Scientist: The target is a bacterial SocA family protein: MTPTPNSPPYPALTIARWFVAWAEAQQADLSNLKLQKLLYYAQGYWLAKTGGPLFNGPIQAWTHGPVVPEVYHHFKAFGSSDLALGDDPFDWPEVADAPTQLLIEIWEKLGSLAAWRLRDMTHDEPPWQEHFVPDVKDLEIPHDALKRHFGALLSVG

The starting design is a 65-residue minibinder: MLTYEEMKAAVEKISTLEEARELLRKYREEEPDGMARIAMIMYILLRKKFGATPEVKELIMEFVR

Co-folded model of the target and the binder:
């Protein structure tokens, strides 16, 4: 088992499990589709704020919006059902205070939105629009595209 | 700044949810601005030790509201 780092970037599943645990503790709904959108927004805002990624691994432009493939496949067995940690032997890795504050802000702003609403939002945003090509499988959304989009959002007063 | 290892060690020493409540009160006094992170870590530790019961969830929600 590779130890979890004390600072970003974290393994993508570390951040994914954070959201699942947070939703579980708050008794809130969290599907795989919704998780993927929250990961996309968390990575984008972190990249824009800090210049580096929050978590490792690519975000790809899929038909229903941005996806972190490793996380998607990890939770695929849940289908459309709400996610749970279950008896996963994964030990809890530390997530530092600053990234945790971002994750809470993401959840507070977006966590109550339905998964389909979040998907529609991503379809109206350049990172997905510029990297989704019909009939071309799973193009990566580069960090620079995320930085540009989310950087512009942070600049709007 | 409270670390995961410090919280893990503290949770290993307790036997009841009331003791867990006292840890959470202590942590809130020591680090009120970090309480969301602390509550998340404590949920994972308490969940592992006592189970994902309504009582554990309600205890944690008491400190994040």
């Amino acid at each position: 088992m590779t130890p979890t780092p004390n600072s970003p970037p974290y393994p993508a599943l570390t951040i994914a499990r954070w959201f699942v645990a947070w939703a579980e503790a708050q008794q809130a709904d969290l599907s795989n589709l919704k998780l993927q959108k929250l990961l996309y927004y968390a990575q984008g805002y972190w990249l824009a704020k800090t210049g580096g990624p929050l978590f490792n691994g690519p975000i790809q432009a899929w038909t229903h919006g941005p996806v972190v493939p490793e996380v998607y496949h990890h939770f695929k067995a849940f289908g459309s059902s709400d996610l749970a940690l279950g008896d996963d032997p994964f030990d809890w890795p530390e997530v530092a205070d600053a990234p945790t504050q971002l994750l809470i802000e993401i959840w507070e702003k977006l966590g109550s939105l339905a998964a389909w609403r979040l998907r529609d939002m991503t379809h109206d945003e350049p990172p997905w629009q510029e990297h989704f090509v019909p009939d071309v499988k799973d193009l990566e959304i580069p960090h620079d595209a995320l930085k540009r989009h989310f950087g512009a959002l942070l600049s709007v007063g | 700044m409270l670390t995961y290892e410090e919280m893990k060690a503290a949770v290993e020493k307790i036997s009841t949810l009331e003791e867990a409540r006292e840890l959470l009160r202590k942590y809130r006094e020591e680090e009120p601005d970090g309480m969301a992170r602390i509550a998340m870590i404590m949920y994972i530790l308490l969940r592992k030790k006592f189970g994902a019961t309504p009582e554990v969830k309600e205890l944690i929600m008491e400190f994040v509201r």

Where do they meet?

Colleague: Mostly along binder helix 3. Its M40 lies against target W18, A21, W22 and W92, Y43 against target E24 and A25, and I44 against target W92. Binder R37 and R47 form salt bridges with target D97 and E24, respectively. On either side, binder Y4 meets target E94 and binder M61 meets target Q26. All structures and binding outcomes here are predicted, not measured.

Scientist: What does the binder mutation A36L do?

Colleague: It is predicted to diminish binding. In helix 3, alanine just grazes target I104, and with leucine the binder cannot be placed reliably. The larger side chain may crowd this spot.

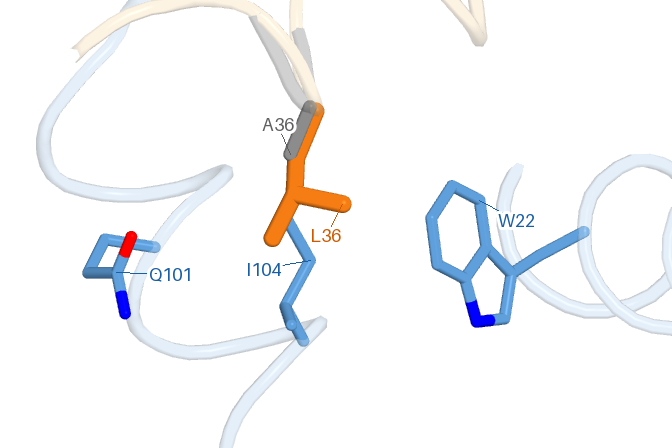
A36L overlaid on the earlier pose, with the old side chain gray, the new one orange, and target W22, Q101 and I104 blue. Here and below, any dashes link polar atoms that lie close in one sampled model; some don't hold up in repeat predictions, and the text doesn't count them.

Scientist: What about I44L?

Colleague: Predicted affinity is lower. Isoleucine rests on target W92, whereas the leucine design has no dependable pose. Both are hydrophobic and equal in size, so the position of the branch probably matters.

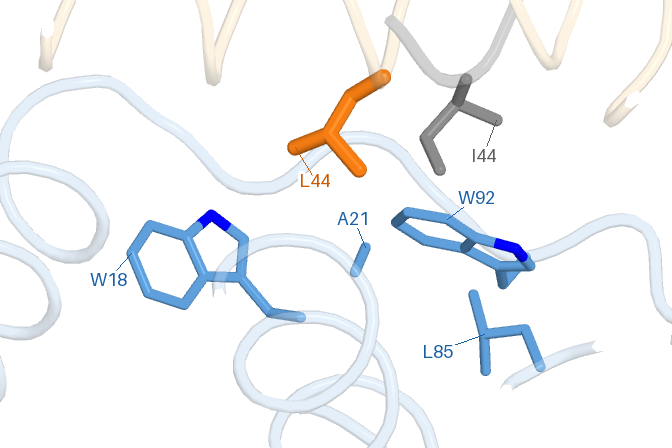
I44L with target W18, A21, L85 and W92.

Scientist: And M1F together with K57I?

Colleague: That design is inferior by the score. Binder M1, in a loop, has no lasting target contact, while K57 in helix 4 brushes target E24, A25 and Q27. The new pose is uncertain, and neither mutation can be blamed alone.

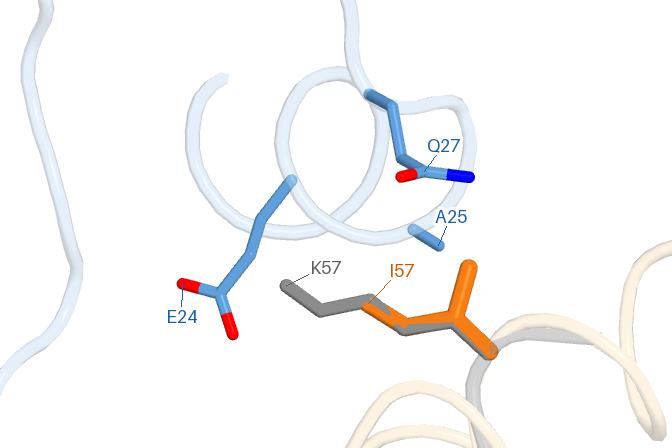
K57I overlaid on the earlier pose, near target E24, A25 and Q27.

Scientist: How does R37E with Y43V fare?

Colleague: The pair is predicted to diminish binding, and no clear pose emerges. Glutamate puts a negative charge where arginine pairs with target D97, and valine offers less surface to target E24 and A25. Either could be responsible.

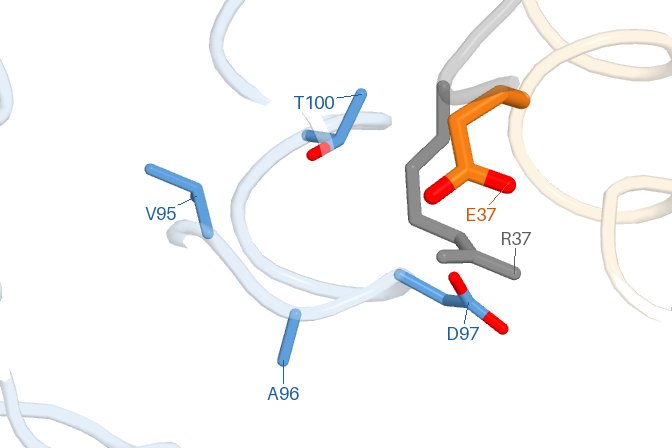
R37E with target V95, A96, D97 and T100.

Scientist: What happens with Y43I alone?

Colleague: It is inferior by the score, so the starting sequence remains the working design. The model cannot settle on a placement. Isoleucine may lack the reach that lets tyrosine cover target E24 and A25.

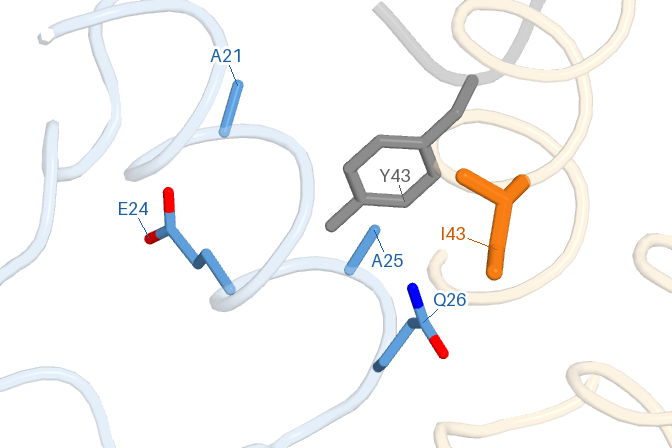
Y43I with target A21, E24, A25 and Q26.

Scientist: What does V64T do?

Colleague: It is predicted to boost binding and joins the working design. In helix 4, valine only skims target W22, while threonine packs against it and hydrogen-bonds to target Q26. A similarly sized side chain bearing a hydroxyl seems to suit this partly polar patch. The pose also shifts, bringing binder I41 onto target W92, so the gain may not be entirely local.

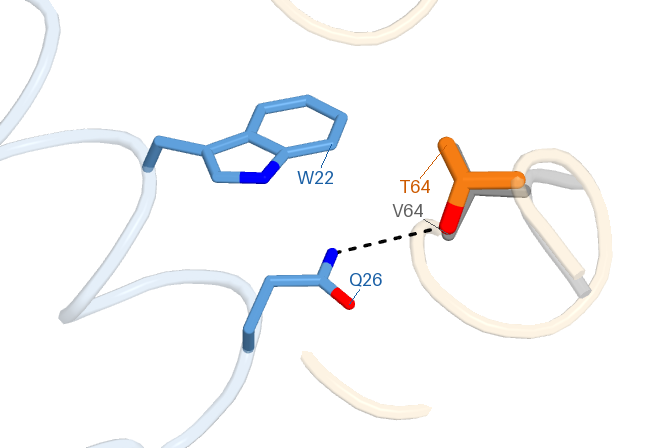
V64T with target W22 and Q26.

Scientist: How about R47Q?

Colleague: Predicted affinity is far lower, with no trustworthy pose. Besides its salt bridge, this helix 3 arginine lies against target E24 and L85 and hydrogen-bonds to the backbone of target G86. Glutamine is shorter and neutral, so it probably cannot serve all those partners.

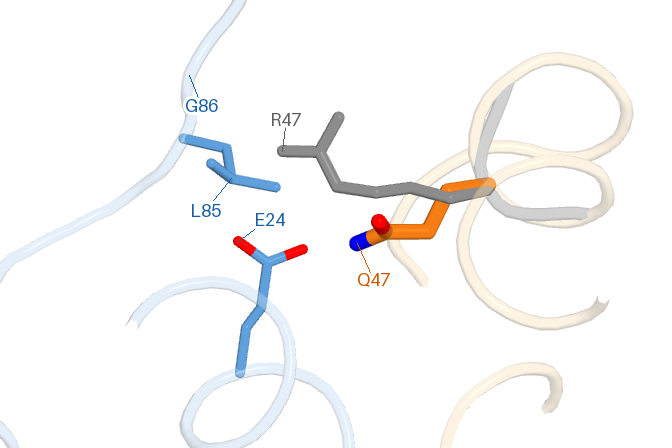
R47Q overlaid on the earlier pose, near target E24, L85 and G86.

Scientist: And Y43F?

Colleague: It is far inferior by the score. In the working design, binder Y43 now hydrogen-bonds to target E24 as well as covering E24 and A25. Phenylalanine lacks only the hydroxyl, yet the pose becomes unreliable, which suggests that this hydrogen bond matters.

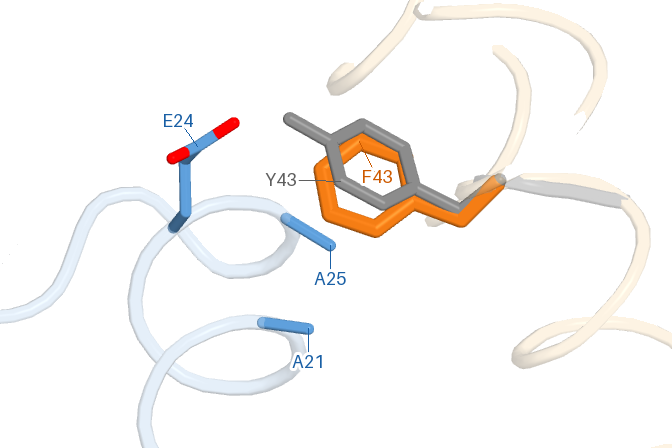
Y43F overlaid on the earlier pose, near target A21, E24 and A25.

Scientist: What if R37Y accompanies Y43F?

Colleague: That is predicted to diminish binding greatly, and the placement is again unclear. Binder R37 leans on target D97 and T100, and tyrosine cannot reproduce its salt bridge to D97. Since Y43F is so costly alone, the contribution of R37Y is unknown.

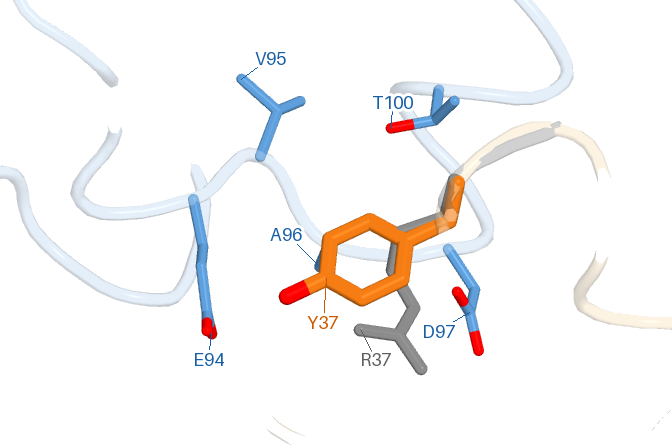
R37Y overlaid on the earlier pose, near target E94, V95, A96, D97 and T100.

Scientist: What comes of Y4K with M40L?

Colleague: Predicted affinity is far higher, and both enter the working design. In helix 1, Y4 rests on target W92 at this stage. Lysine instead lies along target F90 and E94, hydrogen-bonds to the W92 backbone and makes a backbone hydrogen bond with E94. In helix 3, L40 keeps methionine's contacts with target W18, A21 and W22 but gives up W92.

Elsewhere, binder R37 stops packing against target D97, binder I41 leaves target W92, and binder K48 loses a salt bridge with target D91. Lysine may suit the acidic loop, and leucine may fit the hydrophobic patch more snugly, but their effects cannot be separated.

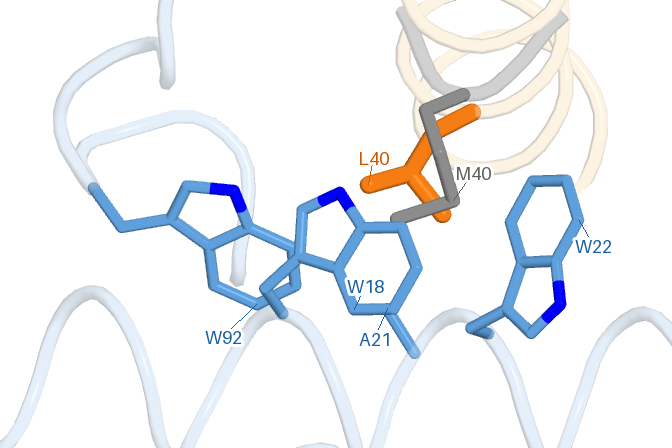
M40L with target W18, A21, W22 and W92.

Scientist: How does R37L compare?

Colleague: By the score, it is inferior. Leucine trades the salt bridge with target D97 for packing against target W22 and I104, and the pose shifts. Binder A36 gains contacts with target W22 and Q26, while binder K4 lets go of target W92 and E94 and bonds to the V95 backbone. The new contacts apparently do not repay those lost.

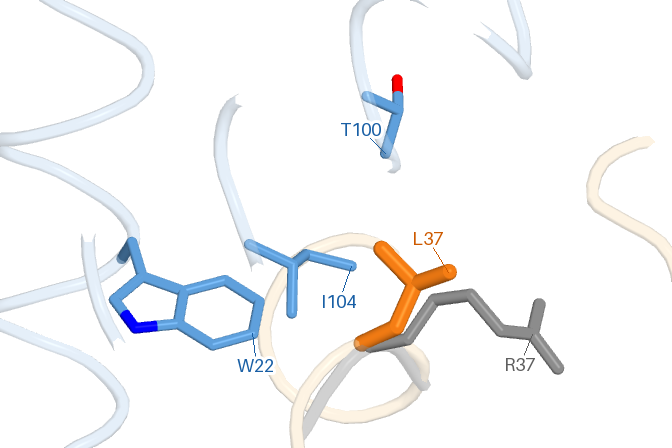
R37L with the old binder overlaid on the new pose, near target W22, T100 and I104.

Scientist: What about A52Y?

Colleague: It is predicted to diminish binding sharply. This loop alanine makes only glancing contact with target E24, and the tyrosine design has no convincing pose. The ring may be too bulky, but the contacts do not explain so large a drop.

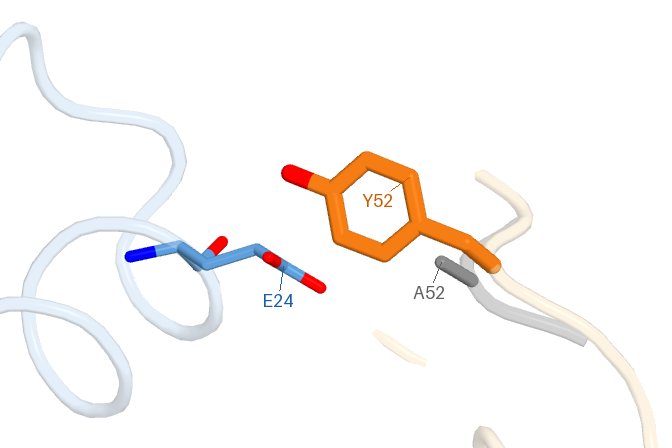
A52Y overlaid on the earlier pose, near target E24.

Scientist: And G34S?

Colleague: It is superior by the score and becomes part of the working design. Glycine, in a binder loop, hardly reaches target D97, whereas serine hydrogen-bonds to it. A small donor beside that carboxylate plausibly explains the gain, even though binder R47 loses its packing against target E24.

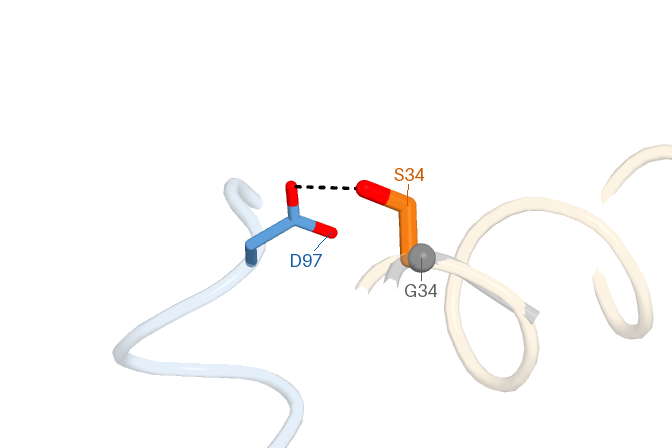
G34S with target D97.

Scientist: What does M61Y do?

Colleague: Predicted affinity is lower. In helix 4, methionine spans target Q26 and Q27, while tyrosine keeps only Q26. Binder E58 gains a hydrogen bond to target Q27, but binder K57 comes off target A25. A flexible, unbranched chain may follow this surface better.

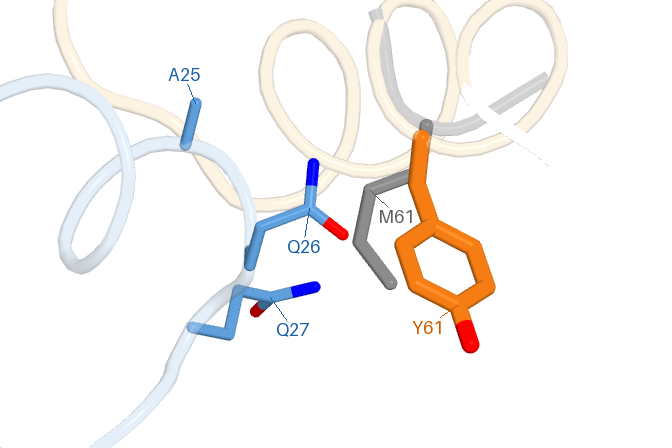
M61Y with target A25, Q26 and Q27.

Scientist: How does Y43M fare?

Colleague: It is far inferior by the score. Methionine still touches target A25 but loses both the packing and the hydrogen bond at E24. Binder R47 also leaves target L85 and G86, and binder K4 loses its backbone bond with target E94. New contacts from binder K8 to target F90 and binder I44 to target P89 do not appear to compensate. Taken together, the substitutions here suggest a need for tyrosine's hydroxyl, held in place by its ring.

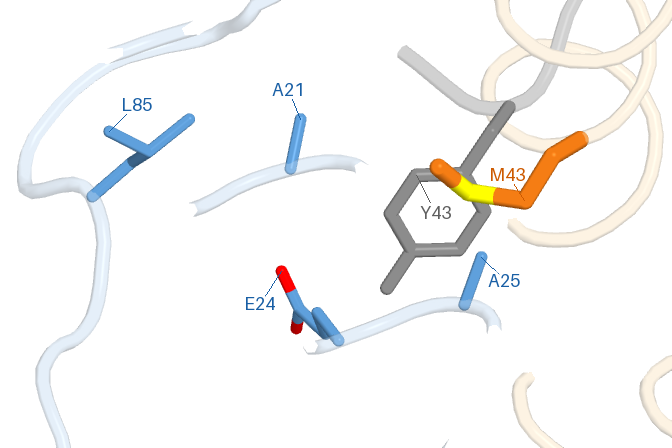
Y43M with target A21, E24, A25 and L85.

Scientist: What about A36Q with M61L?

Colleague: The pair is predicted to diminish binding. Binder A36 now sits against target I104, and glutamine adds contact with target W22. Leucine keeps target Q26 but loses Q27. Binder R47 regains packing against target E24, while binder K57 leaves target A25. The losses echo M61Y, hinting at position 61, but neither mutation is isolated.

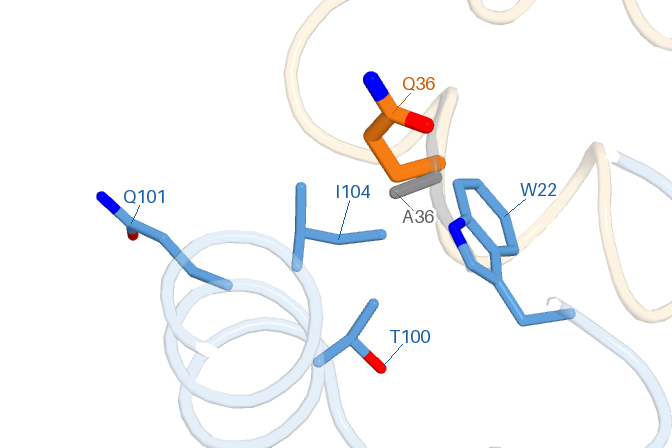
A36Q with target W22, T100, Q101 and I104.

Scientist: Which design is best overall?

Colleague: The one carrying Y4K, G34S, M40L and V64T. Its predicted affinity is far higher than at the start, and its interface is modelled with confidence: MLTKEEMKAAVEKISTLEEARELLRKYREEEPDSMARIALIMYILLRKKFGATPEVKELIMEFTR

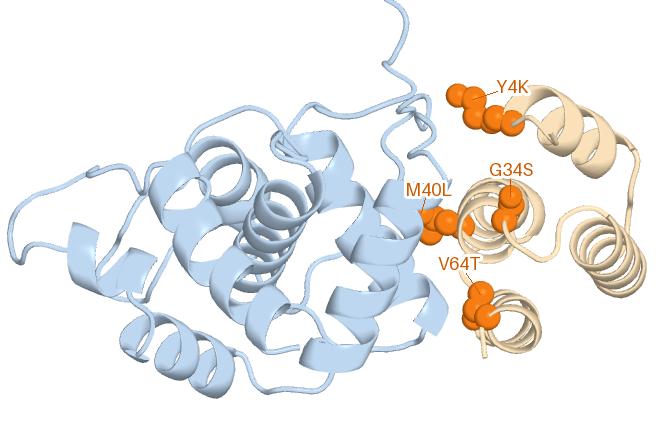
The final complex, with the target pale blue, the binder pale orange and the side chains that differ from the start as orange spheres.

Scientist: So what does this target want from a binder?

Colleague: The predictions favor a hydrophobic center bordered by positive charges and hydrogen-bond donors. At the center, binder L40 covers target W18, A21 and W22, and binder I44 rests on target W92. Target E24 takes both the hydroxyl of binder Y43 and the charge of R47. Target D97 similarly takes binder S34 and R37. Binder K4 holds the target loop at D91, W92 and E94, though its benefit is seen only together with L40. From helix 4, small polar T64 meets target W22 and Q26, while flexible K57 and M61 lie along target E24 to Q27.

The predictions most strongly disfavor replacing binder Y43, even with phenylalanine, exchanging R47 for neutral glutamine, or putting a bulky tyrosine at 52. They also favor keeping the positive charge at 37, a small residue at 36, isoleucine's branching at 44 and methionine at 61.